# Binder substitutions against a FAS1-like dehydratase domain

The target is a FAS1-like dehydratase domain-containing protein from the Asgard group of archaea. Its binding site combines a helical surface, a strand and the neighbouring loops.

Target sequence: MSEEKISKDLIGQDLGGKTFRIKKKKLLAFAESIGATQDKYLDPDDPIAHPAYANAYVFPALMKVNSAKDKNGKPLIKNLLKILHGGQGYRFPTDAPPIQDGDKIKTNAKIKNIEAKSNGMLVIDVEATSKIKKSKKDESKVGKTVCISDIGVIVMPGGW

Starting minibinder, 93 residues: MEEDINIKSFKPESLDKVIEELSGNLDGYFKLEYETEGGEKQVYLAFFNKKDRLVVIVAKLVNDDYEIINKKIIPRKDLKKYPELLKAIKLKV

The binder's first strand lies against target Gln88, Tyr90 and Phe92. Its second and third strands cover target Ile34, its fourth reaches the loop at Gly35, and its third helix meets Phe30, Tyr53 and Asn55.

All structures and changes in binding here come from computation, not measurement. Each step makes one substitution in the baseline, the best design so far.

## 1. Arginine in place of Asn70

Arginine in place of Asn70 is predicted to make the binder inferior to the baseline. The asparagine, on the fourth strand, rests against target Gly35. The arginine variant cannot be placed reliably, so a mismatch between this loop and a long, positive side chain is only an inference.

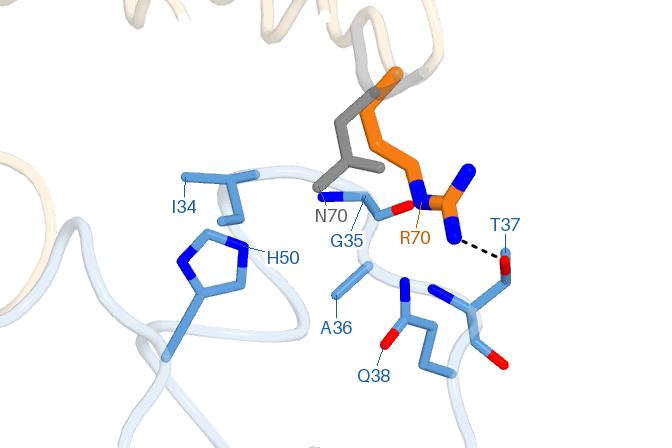
Arginine (orange) in place of Asn70 (gray), with target residues in blue, including Gly35, Thr37 and Gln38. The close-ups each come from a single predicted structure, whose polar contacts are dashed; the discussion ignores those that don't recur across predictions.

## 2. Lysine in place of Leu32

Lysine in place of Leu32 decreases the computed affinity. From the first strand, leucine contacts target Gln88 and Tyr90, whereas lysine yields no dependable model of the complex. A charged group probably substitutes poorly for hydrocarbon packing here.

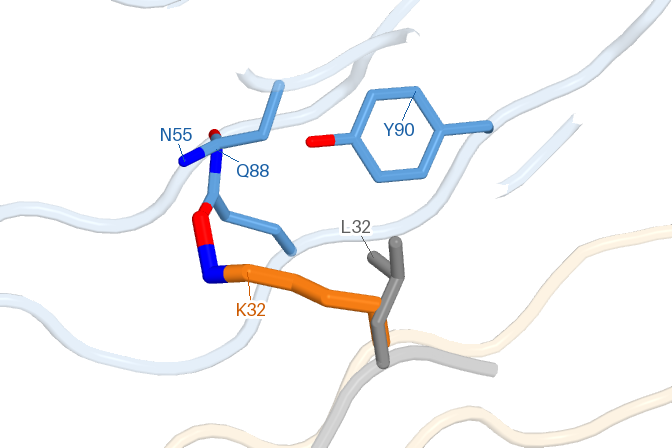
Lysine in place of Leu32, near target Asn55, Gln88 and Tyr90.

## 3. Histidine in place of Asn70

Histidine in place of Asn70 is expected to give a worse binder. Asparagine's contact with target Gly35 gives way to an uncertain binding arrangement. Histidine can also form hydrogen bonds, so polarity alone seems insufficient.

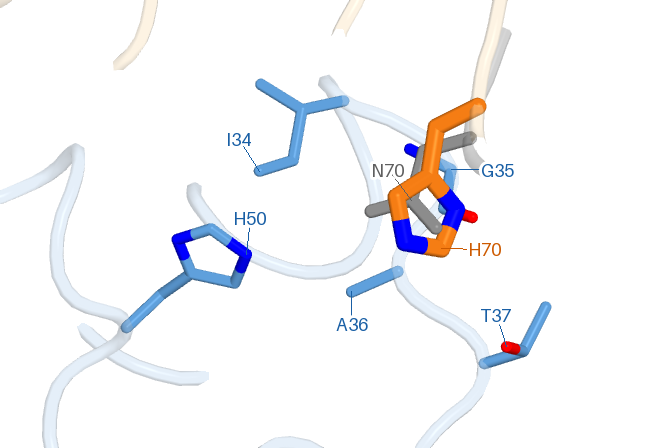
Histidine in place of Asn70, near target Gly35, Thr37 and His50.

## 4. Leucine in place of Asn70

The predicted outcome for leucine in place of Asn70 is a large loss, and no trustworthy geometry emerges. Leucine resembles asparagine in size but cannot form side-chain hydrogen bonds, which may matter beside the polar backbone of target Gly35.

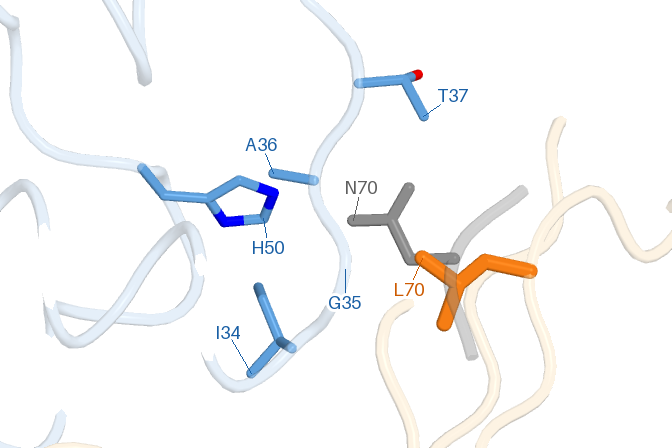
Leucine in place of Asn70, near target Ile34, Gly35 and Ala36.

## 5. Tryptophan in place of Asn70

Tryptophan in place of Asn70 leaves modelled binding about on par with the baseline. The ring keeps the contact with target Gly35 and adds Ile34, while binder Tyr34 and Val93 gain target His50 and Met63, respectively.

In exchange, binder Tyr34 leaves target Phe92, binder Val56 leaves target Ile34, and binder Lys72 loses its hydrogen bond to the backbone of target Glu32. These changes apparently cancel, so bulk alone is no obstacle. Asparagine stays.

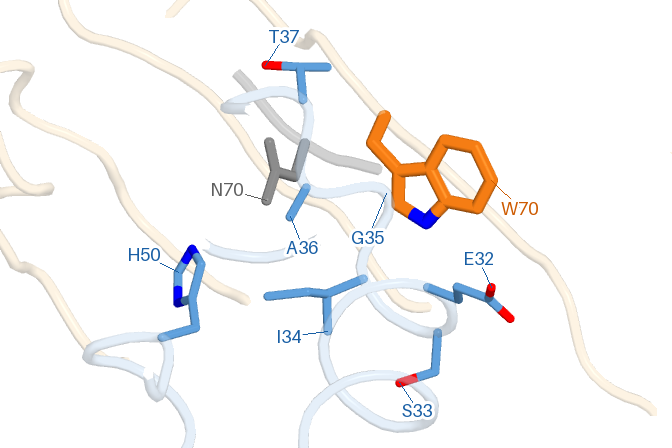
Tryptophan in place of Asn70, near target Glu32, Ile34, Gly35 and His50.

## 6. Methionine in place of Asn70

Methionine in place of Asn70 lowers the predicted affinity. The variant's placement is too uncertain to show what becomes of the contact with target Gly35. A flexible, nonpolar chain may offer neither asparagine's polarity nor tryptophan's broad packing face.

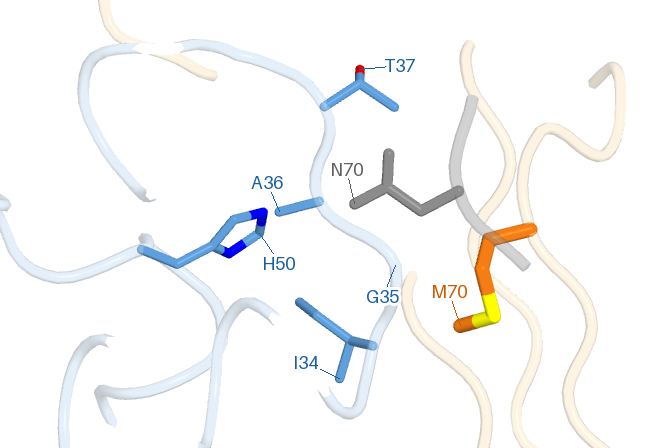
Methionine in place of Asn70, near target Ile34, Gly35 and Thr37.

## 7. Valine in place of Ala88

Valine in place of Ala88 is predicted to give a better binder and is carried forward. Alanine, in the third helix, touches target Phe30 and hydrogen-bonds through its backbone to Asn55. Valine keeps both and also reaches target Tyr53 and Ala56. Its branched side chain probably fills spare hydrophobic space, outweighing the loss of binder Lys72's hydrogen bond to target Glu32.

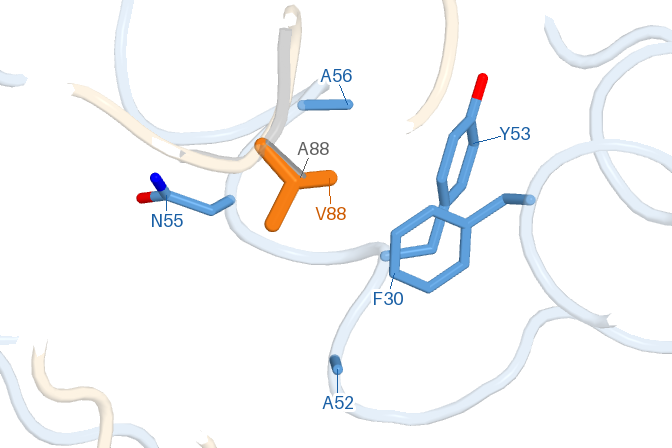
Valine in place of Ala88, near target Phe30, Tyr53, Asn55 and Ala56.

## 8. Tryptophan in place of Glu37

Against the baseline, the computed result for tryptophan in place of Glu37 is a loss. The glutamate sits in a loop against target Phe92. Tryptophan retains that contact and adds target Pro51, while binder Tyr34 gains target Ala52. The added contacts do not explain the decline.

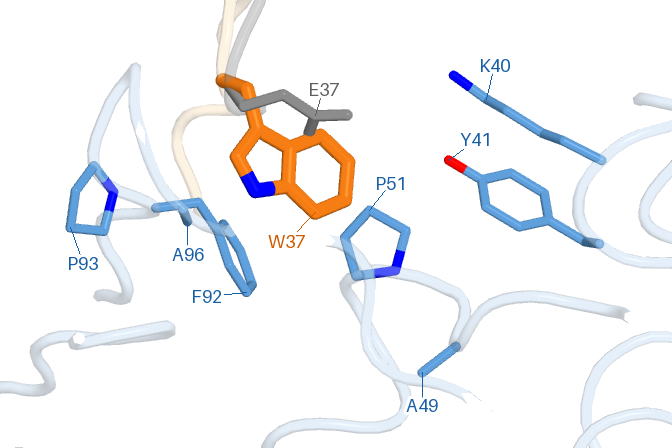
Tryptophan in place of Glu37, near target Pro51, Phe92 and Pro93.

## 9. Glycine in place of Lys90

Glycine in place of Lys90 is expected to make binding inferior to the baseline. This loop lysine lies against target Phe59, whereas glycine holds no lasting contact. Lost packing and a looser backbone plausibly cost more than binder Glu84 recovers by newly packing against target Tyr53.

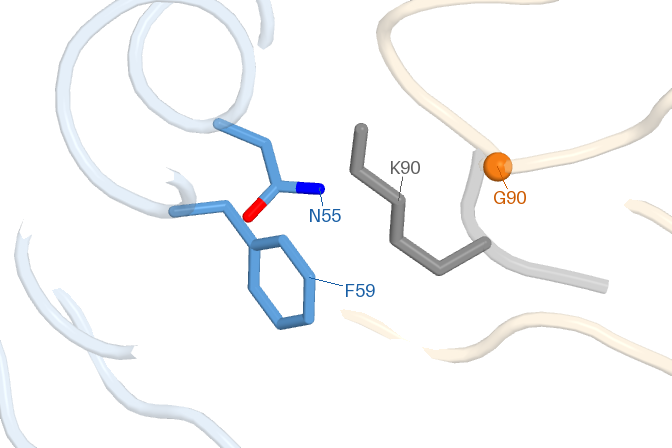
Glycine in place of Lys90, near target Asn55 and Phe59.

## 10. Aspartate in place of Asn70

Aspartate in place of Asn70 increases the modelled affinity and joins Val88 in the baseline. Where asparagine touches only target Gly35, aspartate also meets Ala36 and hydrogen-bonds to both the backbone and side chain of Thr37. A short carboxylate, accepting bonds through either oxygen, seems well matched to this loop's donors.

Elsewhere, binder Tyr34 gains target Ala52, and binder Glu35 forms a backbone-to-backbone hydrogen bond with target Phe92.

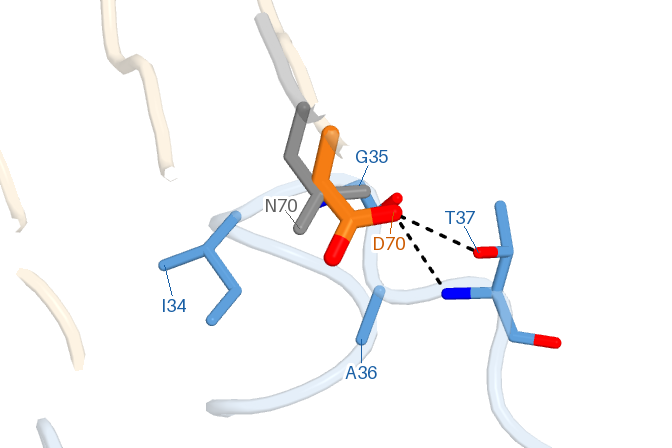
Aspartate in place of Asn70, near target Gly35, Ala36 and Thr37.

## 11. Arginine in place of Tyr44

Arginine in place of Tyr44 is predicted to give a far worse binder. From the second strand, tyrosine contacts target Phe30, Ile34 and Ala52. With arginine, the binding arrangement is unresolved. Burying a charge against this nonpolar patch is probably costly.

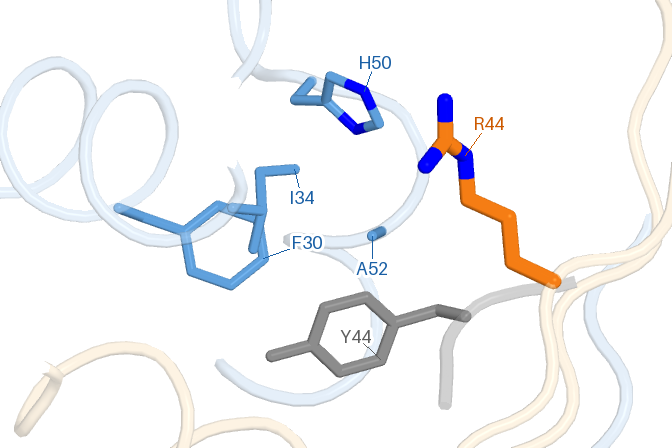
Arginine in place of Tyr44, near target Phe30, Ile34 and Ala52.

## 12. Glutamine in place of Val58

The modelled outcome for glutamine in place of Val58 is a large loss. Valine, on the third strand, only grazes target Ile34 and His50, while glutamine hydrogen-bonds to His50. Binder Lys87 gains target Ala56, but binder Tyr34 loses target Ala52. The new bond may not repay the cost of removing an amide from water, and valine may also support the binder's own sheet better.

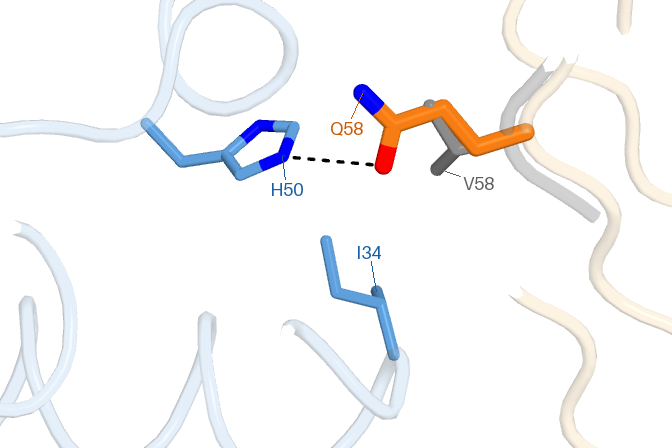
Glutamine in place of Val58, near target Ile34 and His50.

## 13. Lysine in place of Asp70

Lysine in place of Asp70 makes predicted binding far inferior to the baseline. No reliable complex is obtained, but lysine's ammonium group cannot accept hydrogen bonds as aspartate does. Losing the attachment to target Thr37 is a likely explanation, and the result agrees with arginine's at this position.

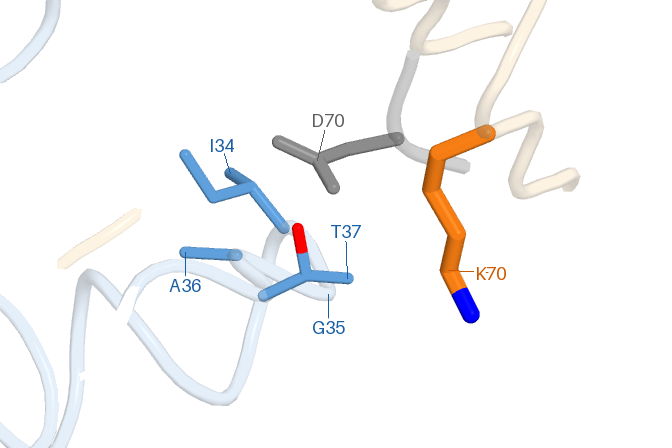
Lysine in place of Asp70, near target Gly35, Ala36 and Thr37.

## 14. Arginine in place of Lys72

Arginine in place of Lys72 does not appreciably alter the computed affinity. In this comparison, both fourth-strand residues hydrogen-bond to the backbone of target Glu32 and contact Ser33 and Ile34, although only lysine touches Gly35. Either long, positive side chain seems adequate, and lysine stays.

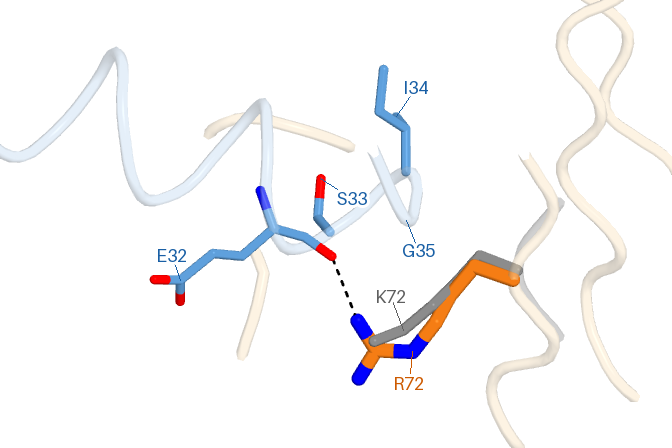
Arginine in place of Lys72, near target Glu32, Ser33 and Ile34.

## 15. Phenylalanine in place of Val88

Phenylalanine in place of Val88 is expected to give a much worse binder. The ring still meets target Phe30 and Ala56, but valine's contacts with Tyr53 and Asn55 disappear, including the backbone hydrogen bond. Binder Glu84 trades its hydrogen bond to target Tyr53 for a salt bridge with Lys26. A space that alanine underfills appears too small for phenylalanine.

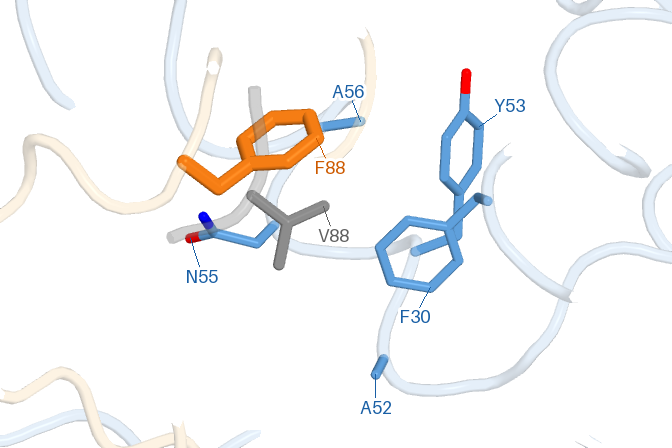
Phenylalanine in place of Val88, near target Phe30, Tyr53, Asn55 and Ala56.

## 16. Leucine in place of Tyr44

The predicted outcome for leucine in place of Tyr44 is a gain, and leucine enters the baseline. It keeps tyrosine's contact with target Ile34 but gives up Phe30 and Ala52, while binder Leu32 gains target Asn55. A smaller nonpolar residue may let the sheet settle more comfortably, although the contacts alone do not establish this.

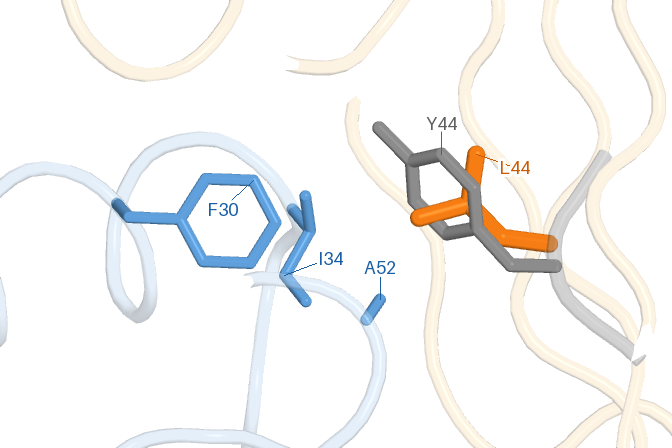
Leucine in place of Tyr44, near target Phe30, Ile34 and Ala52.

## 17. Asparagine in place of Gly28

Asparagine in place of Gly28 leaves expected binding roughly level with the baseline. Neither residue makes a persistent target contact from this loop, which fits a neutral result, although binder Leu32 loses its contact with target Asn55. Glycine stays.

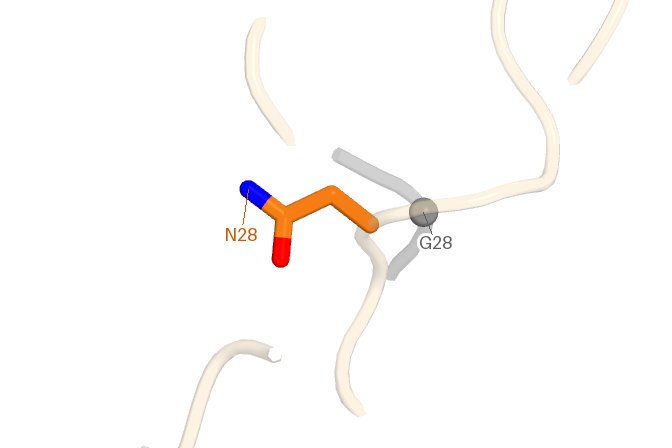
Asparagine in place of Gly28, with no target residue close enough to be drawn.

## The resulting design

The best design carries leucine in place of Tyr44, aspartate in place of Asn70 and valine in place of Ala88. It is predicted to bind far better than the starting design, and its interface is modelled with confidence.

Final sequence: MEEDINIKSFKPESLDKVIEELSGNLDGYFKLEYETEGGEKQVLLAFFNKKDRLVVIVAKLVNDDYEIIDKKIIPRKDLKKYPELLKVIKLKV

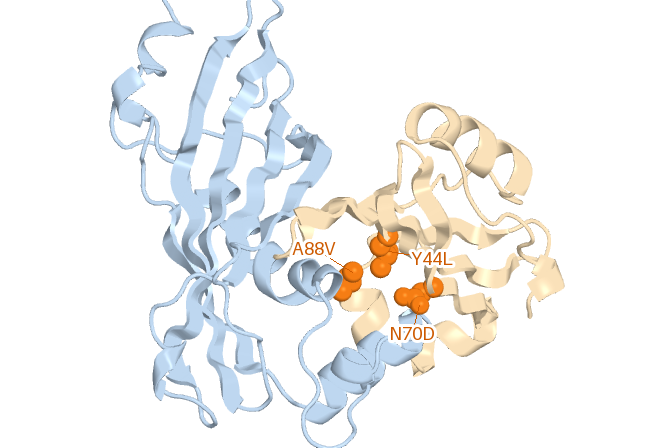
The final complex, with the target in pale blue, the binder in pale orange and the side chains that differ from the start as orange spheres.

## What this target wants from a binder

The predictions favor moderately sized nonpolar side chains against the target's helices. Binder Val88 fits among target Phe30, Tyr53 and Ala56 while bonding through its backbone to Asn55, and binder Leu44 and Val56 cover target Ile34. At binder position 70 they favor aspartate, a short acceptor for hydrogen bonds from target Thr37, while position 72 takes lysine or arginine.

The favored design also pairs strands, with the backbone of binder Glu33 bonding to target Tyr90, and that of binder Glu35 to target Tyr90 and Phe92. Binder Leu32 adds nonpolar packing against target Tyr90, and binder Lys90 supplies a side chain long enough to reach target Phe59.

On the binder, the predictions argue against positive charge at positions 32, 44 and 70, and against histidine, leucine or methionine at 70. They also disfavor glutamine at 58, glycine at 90, tryptophan at 37 and phenylalanine at 88. Added contacts alone do not ensure better predicted binding, which seems to depend more on matching each side chain's size and polarity to its surroundings.